The target is L-rhamnose mutarotase from Alphaproteobacteria: MGDLGLHVSGFVLRVRPGKTEEYKRRHAEIWPEMLRALRASGVVSYDIFLNEPNRMVFGHLFRRHALDPNVPEDPVIIRWRGYMADVLEMAGDQPLREPLEHVFHMEFDTGVHPDAVRDA

The starting antibody Fv, numbered sequentially along each chain: VH: QVQLVESGGGLVKPGGSLRLSCAASGFTFSKNPMNWVRQAPGKGLEWVGRIFNKTLSYTTDHAAPVKGRFAISRDDSENTLYLQMNSLKTEDTAVYYCTTYLLTITRDDISRTAVWGQGTMVTVSS VL: DIQMTQSPSSLSASVGDRVTITCRAGQSIFGTVNWYQQKPGKAPKLLIYAASDLQSGVPSRFSGSGSGTDFTLTISSLQREDFATYYCQQWFEGYSFGGGTKVEIK

All structures and binding effects here are predicted by computation rather than measured.

## Step 1: Heavy 110, light 92

Heavy Ile110→Phe changes a CDR-H3 residue nestled among target Pro32, Leu35, Arg36 and Arg39, while light Phe92→Ser removes a ring resting on target Tyr83. Predicted binding is sharply reduced. No reliable pose emerges; plausibly one mutation crowds its site while the other strips away packing.

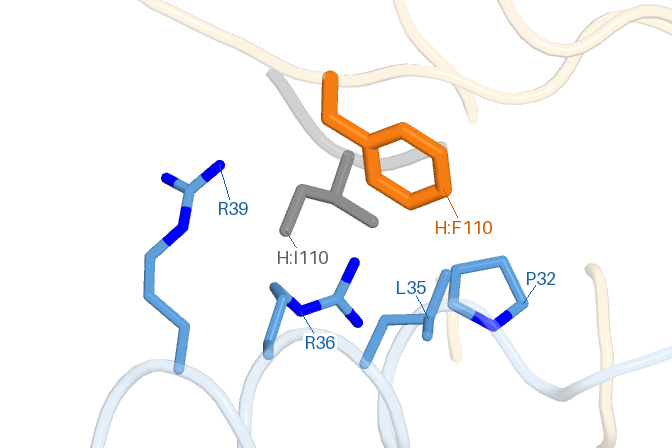
Heavy Ile110→Phe overlaid on the earlier pose, old side chain gray and new orange, with target Pro32, Leu35, Arg36 and Arg39 in blue. These views use one predicted model apiece and draw its polar contacts as dashes; only those that persist from model to model count as bonds in the text.

## Step 2: Light 30 and 32

Light Phe30→Leu alters a contact with target Gly82 and Tyr83, and light Thr32→Gln one with target Trp31 and Tyr83. Computed binding goes down steeply. The placement becomes uncertain, though glutamine may be too long for this aromatic patch.

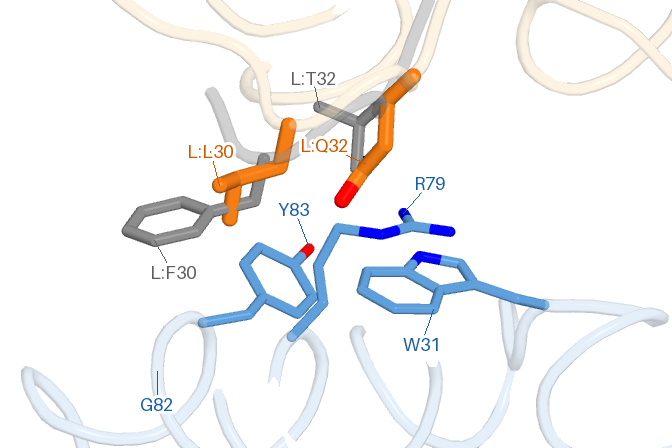
Light Phe30→Leu and Thr32→Gln with target Trp31, Arg79, Gly82 and Tyr83.

## Step 3: Heavy 105 and 112

Heavy Ile105→Lys comes with heavy Arg112→Asp. The isoleucine touches target Leu35, and the arginine hydrogen-bonds to the backbone of target Ala28 and Ile30. By the model, this variant is far less likely to bind. It has no dependable pose, perhaps because aspartate cannot donate to backbone carbonyls.

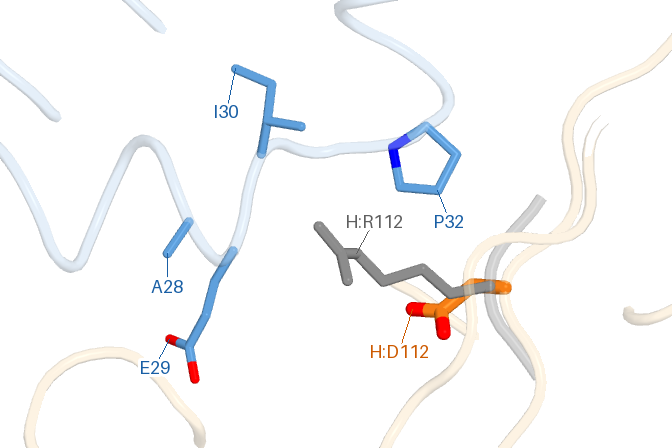
Heavy Arg112→Asp overlaid on the earlier pose, with target Ala28, Glu29, Ile30 and Pro32.

## Step 4: Heavy 56, light 91

Heavy Leu56→Lys replaces a residue lying against target Lys24 and Arg25; light Trp91→Met replaces one against target Glu29 and Trp31. The pair is far inferior by the score. The contacts cannot be read, but lysine beside two positive charges is a reasonable suspect.

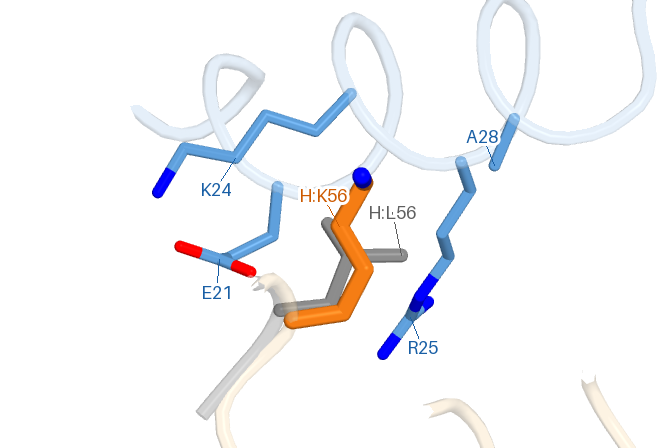
Heavy Leu56→Lys with target Glu21, Lys24, Arg25 and Ala28.

## Step 5: Heavy 107 and 112, light 30

The mutations are heavy Arg107→Glu, heavy Arg112→Tyr and light Phe30→Tyr. The old residues meet, respectively, target Arg39, the target loop around Glu29, and target Tyr83. Predicted binding is greatly reduced. The complex is poorly defined, possibly for want of heavy Arg112's hydrogen bonds.

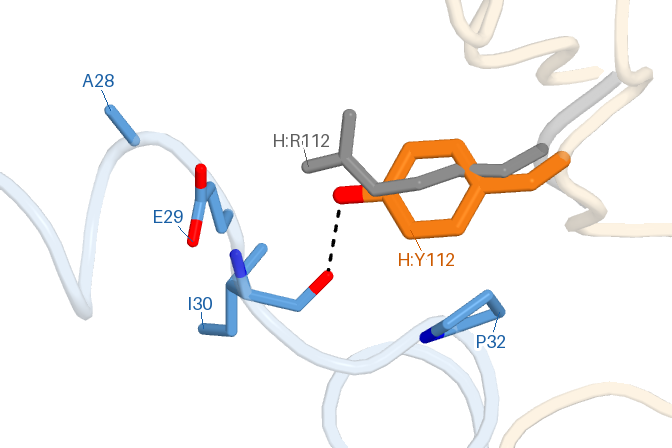
Heavy Arg112→Tyr with target Ala28, Glu29, Ile30 and Pro32.

## Step 6: Heavy 52, 103 and 112

Heavy Phe52→Ile, Leu103→Ser and Arg112→Gln change side chains that lean on target Arg25, Leu35 and Glu29, respectively. Computed binding drops a long way, leaving no trustworthy pose. Thinner packing and the missing arginine could both contribute.

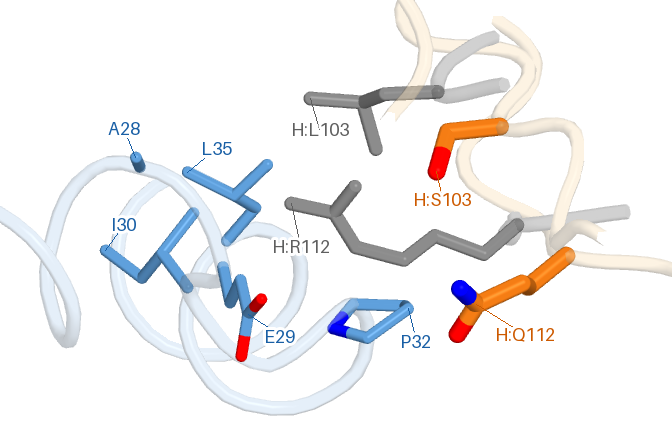
Heavy Arg112→Gln and Leu103→Ser with target Ala28, Glu29, Ile30, Pro32 and Leu35.

## Step 7: Heavy 110, light 30

Heavy Ile110→Leu moves a methyl branch against the target helix bearing Leu35 and Arg36, and light Phe30→Tyr adds a hydroxyl near target Gly82 and Tyr83. The model finds binding much less likely and offers no firm placement. At least one site seems sensitive to exact shape.

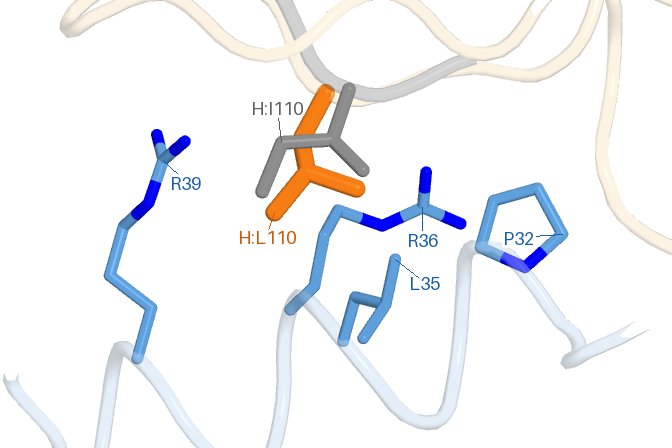
Heavy Ile110→Leu with target Pro32, Leu35, Arg36 and Arg39.

## Step 8: Heavy 107 and 111

Heavy Arg107→Glu reverses the charge of a residue making a backbone hydrogen bond with target Arg39. Heavy Ser111→Tyr enlarges one that grazes target Pro32. Predicted binding is improved, and this becomes the template.

Both new residues only brush those partners, and heavy Ile105 loses its packing with target Leu35, so the contacts don't explain the gain. A negative charge may simply suit the surroundings of target Arg39.

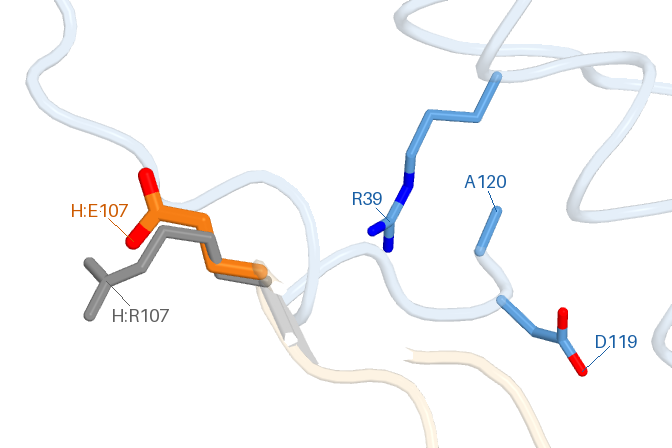
Heavy Arg107→Glu with target Arg39, Asp119 and Ala120.

## Step 9: Light 30 and 92

Light Phe30→Glu puts a charge where a ring covers target Arg79, Gly82 and Tyr83, while light Phe92→Trp enlarges another partner of that tyrosine. Computed binding falls far below the template's. With no settled pose, lost hydrophobic contact and crowding are only guesses.

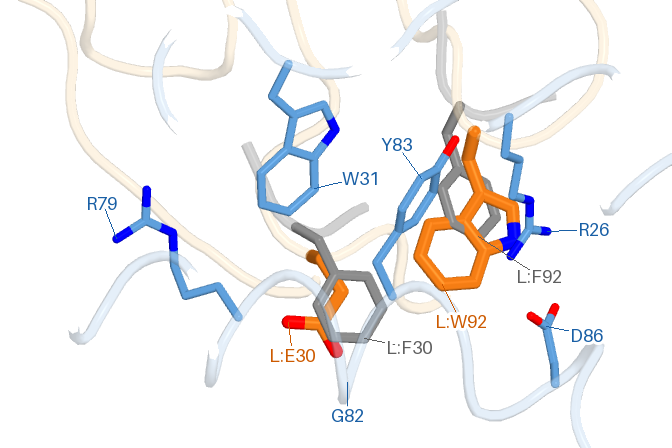
Light Phe30→Glu and Phe92→Trp with target Arg79, Gly82, Tyr83 and Asp86.

## Step 10: Heavy 111, light 31 and 52

Heavy Tyr111→Gly and light Gly31→Ile change residues that skim target Pro32 and Arg79, respectively; light Ser52→Asp changes one with no steady partner. Predicted binding is reduced.

Light Ile31 reaches target Trp31, but light Thr32 loses that contact, and light Phe30 and Tyr95 lose hydrogen bonds. Light Asp52 sits near target Glu33. Displaced neighbours and repulsion probably outweigh the new packing.

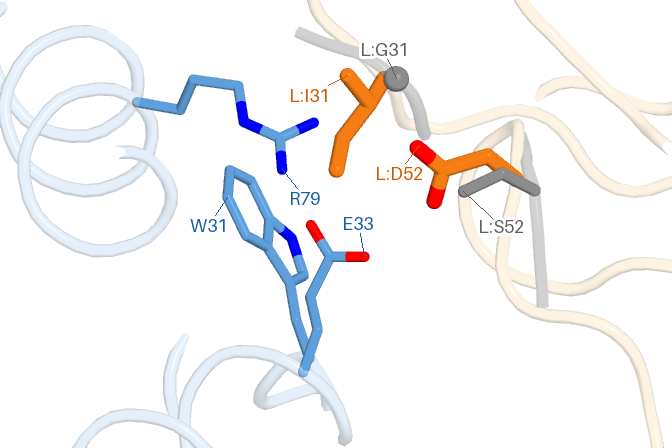
Light Gly31→Ile and Ser52→Asp with target Trp31, Glu33 and Arg79.

## Step 11: Light 33 and 92

Light Val33→Leu alters a residue without stable target contact, and light Phe92→Tyr extends the ring on target Tyr83. By the score, the variant is inferior.

Light Tyr92 adds packing with target Arg26 and a hydrogen bond to target Asp86, but light Phe30 loses its backbone bond to target Arg79. The larger leucine may shift CDR-L1.

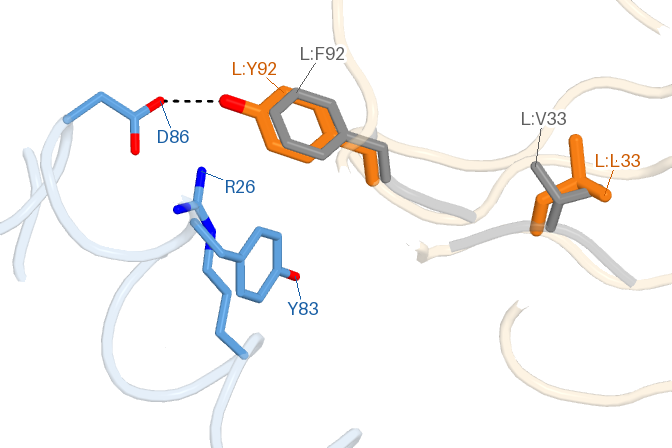
Light Phe92→Tyr and Val33→Leu with target Arg26, Tyr83 and Asp86.

## Step 12: Heavy 56, light 30 and 92

Heavy Leu56→Ile joins light Phe30→Val and Phe92→Tyr. The leucine touches target Lys24 and Arg25, and both rings touch target Tyr83. Computed binding goes up, and all three are carried forward.

Heavy Ile56 keeps its partners, and light Val30 retains target Tyr83 and the backbone bond to target Arg79. Light Tyr92 hydrogen-bonds to target Asp86 and gains a backbone bond with target Tyr83, while heavy Asp109 forms a salt bridge with target Arg36. The tyrosine may pay off when CDR-L1 stays anchored, though its effect is not isolated.

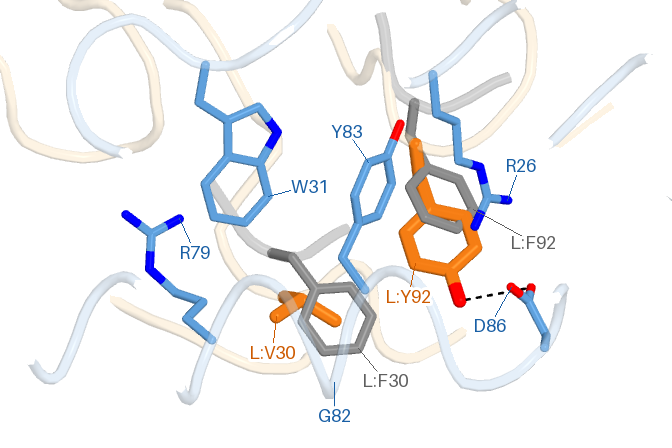
Light Phe30→Val and Phe92→Tyr with target Arg79, Gly82, Tyr83 and Asp86.

## Step 13: Heavy 33 and 113, light 49

This step combines heavy Pro33→Ser, heavy Thr113→Val and light Tyr49→Ser. The proline grazes target Ala28 and Glu29, the threonine has no regular contact, and the framework tyrosine rests on target Pro32. The result is less likely to bind, by the model.

Heavy Ser33 hydrogen-bonds to target Glu29, but light Ser49 falls short of the target. The new bond may not repay the lost ring.

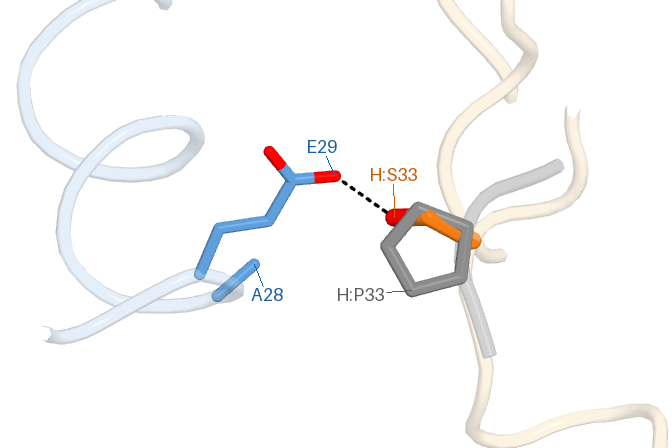
Heavy Pro33→Ser with target Ala28 and Glu29.

## Step 14: Heavy 33, light 49

Heavy Pro33→Ser and light Tyr49→Ser recur, again beside target Glu29 and Pro32, with heavy Thr113 left alone. Predicted binding is again reduced. The same hydrogen bond appears and the same packing disappears, so the loss does not require the valine. Either the proline's rigidity or the tyrosine's bulk could matter.

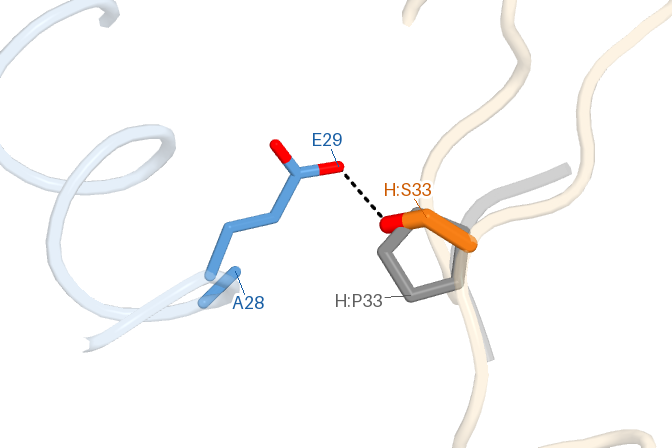
Heavy Pro33→Ser beside target Ala28 and Glu29.

## Step 15: Heavy 105, light 93

Heavy Ile105→Tyr enlarges a residue in faint contact with target Leu35 and Arg39. Light Glu93→Gln neutralizes one lying against target Glu22. Computed binding goes down severely.

The tyrosine just reaches target Arg39, and the glutamine skims target Glu22 and Arg26. These contacts leave so large a loss unexplained.

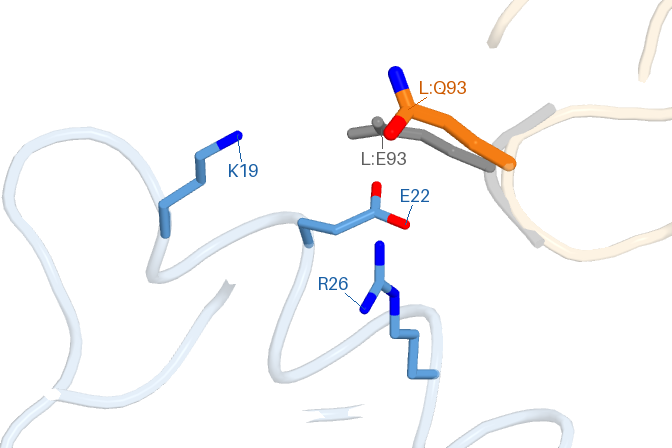
Light Glu93→Gln with target Lys19, Glu22 and Arg26.

## Step 16: Light 31 and 91

Light Gly31→Thr adds a side chain at the edge of target Arg79, and light Trp91→Asn removes a ring from target Trp31. The pair is superior by the score and becomes the template.

Light Thr31 packs against and hydrogen-bonds to target Arg79, whereas light Asn91 merely grazes target Tyr83. Light Glu93 gains a salt bridge to target Arg26, and target Arg36 trades its bridge with heavy Asp109 for a hydrogen bond with light Tyr49. The gain could reflect the threonine, a resettled CDR-L3, or both.

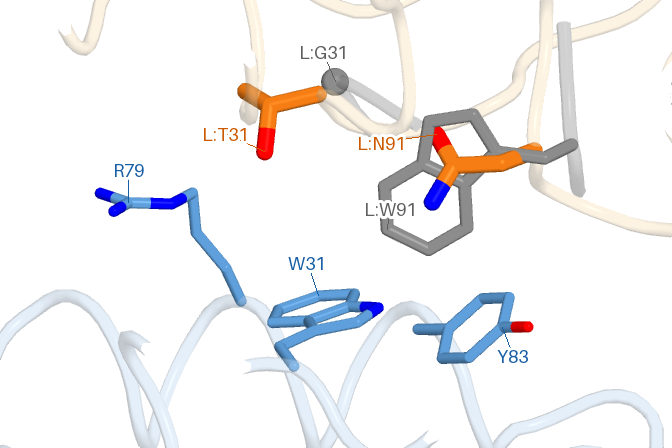
Light Trp91→Asn and Gly31→Thr with target Trp31, Arg79 and Tyr83.

## Step 17: Heavy 52, light 92 and 93

Heavy Phe52→Glu replaces a ring spanning target Arg25, Ala28 and Glu29. Light Tyr92→Arg and Glu93→Ser replace partners of target Asp86 and Arg26, respectively. Predicted binding is much reduced.

Light Arg92 forms a salt bridge with target Asp86 but sits near target Arg26, which has lost its bridge to the binder. Heavy Glu52 hardly reaches target Arg25. Lost packing and repulsion likely dominate.

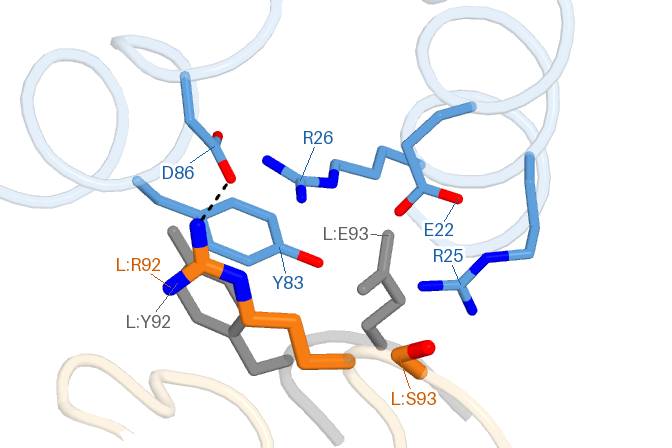
Light Tyr92→Arg and Glu93→Ser with target Glu22, Arg25, Arg26, Tyr83 and Asp86.

## What this target wants

The best design, from step 16, is far superior to the start by the score. It carries heavy Leu56→Ile, Arg107→Glu and Ser111→Tyr, with light Phe30→Val, Gly31→Thr, Trp91→Asn and Phe92→Tyr.

Its sequence: VH: QVQLVESGGGLVKPGGSLRLSCAASGFTFSKNPMNWVRQAPGKGLEWVGRIFNKTISYTTDHAAPVKGRFAISRDDSENTLYLQMNSLKTEDTAVYYCTTYLLTITEDDIYRTAVWGQGTMVTVSS VL: DIQMTQSPSSLSASVGDRVTITCRAGQSIVTTVNWYQQKPGKAPKLLIYAASDLQSGVPSRFSGSGSGTDFTLTISSLQREDFATYYCQQNYEGYSFGGGTKVEIK

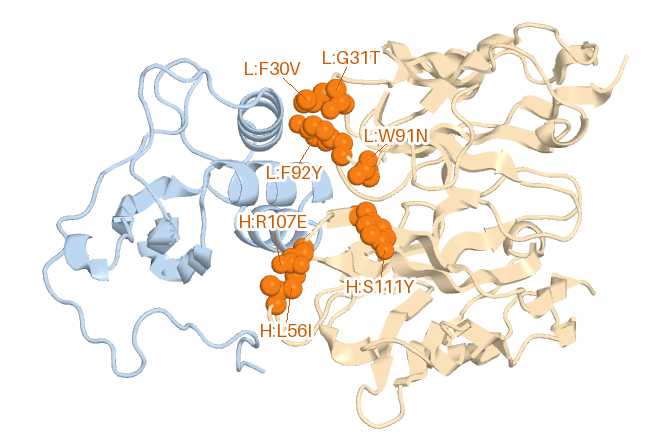
The final complex, target pale blue and binder pale orange, with mutated side chains as orange spheres.

On the heavy chain, the predictions favor hydrophobic residues against the target's helices: Phe52 and Ile56 at target Arg25, and Leu103 and Ile110 at target Leu35. They also retain two heavy-chain arginines, Arg50 pairing with target Glu29 and Arg112 donating to the backbone of target Ile30.

On the light chain, they favor compact Val30, Thr31 and Thr32 against target Arg79, Tyr83 and Trp31. Light tyrosines 49, 92 and 95 hydrogen-bond to target Arg36, Asp86 and Glu29, respectively, while acidic light Asp53 and Glu93 pair with target Arg36 and Arg26.

The predictions argue against replacing heavy Ile110 or Arg112, shrinking heavy Phe52 or light Tyr49, and adding positive charge near target Lys24, Arg25 and Arg26. Because every step combines mutations, each single-position preference remains an inference.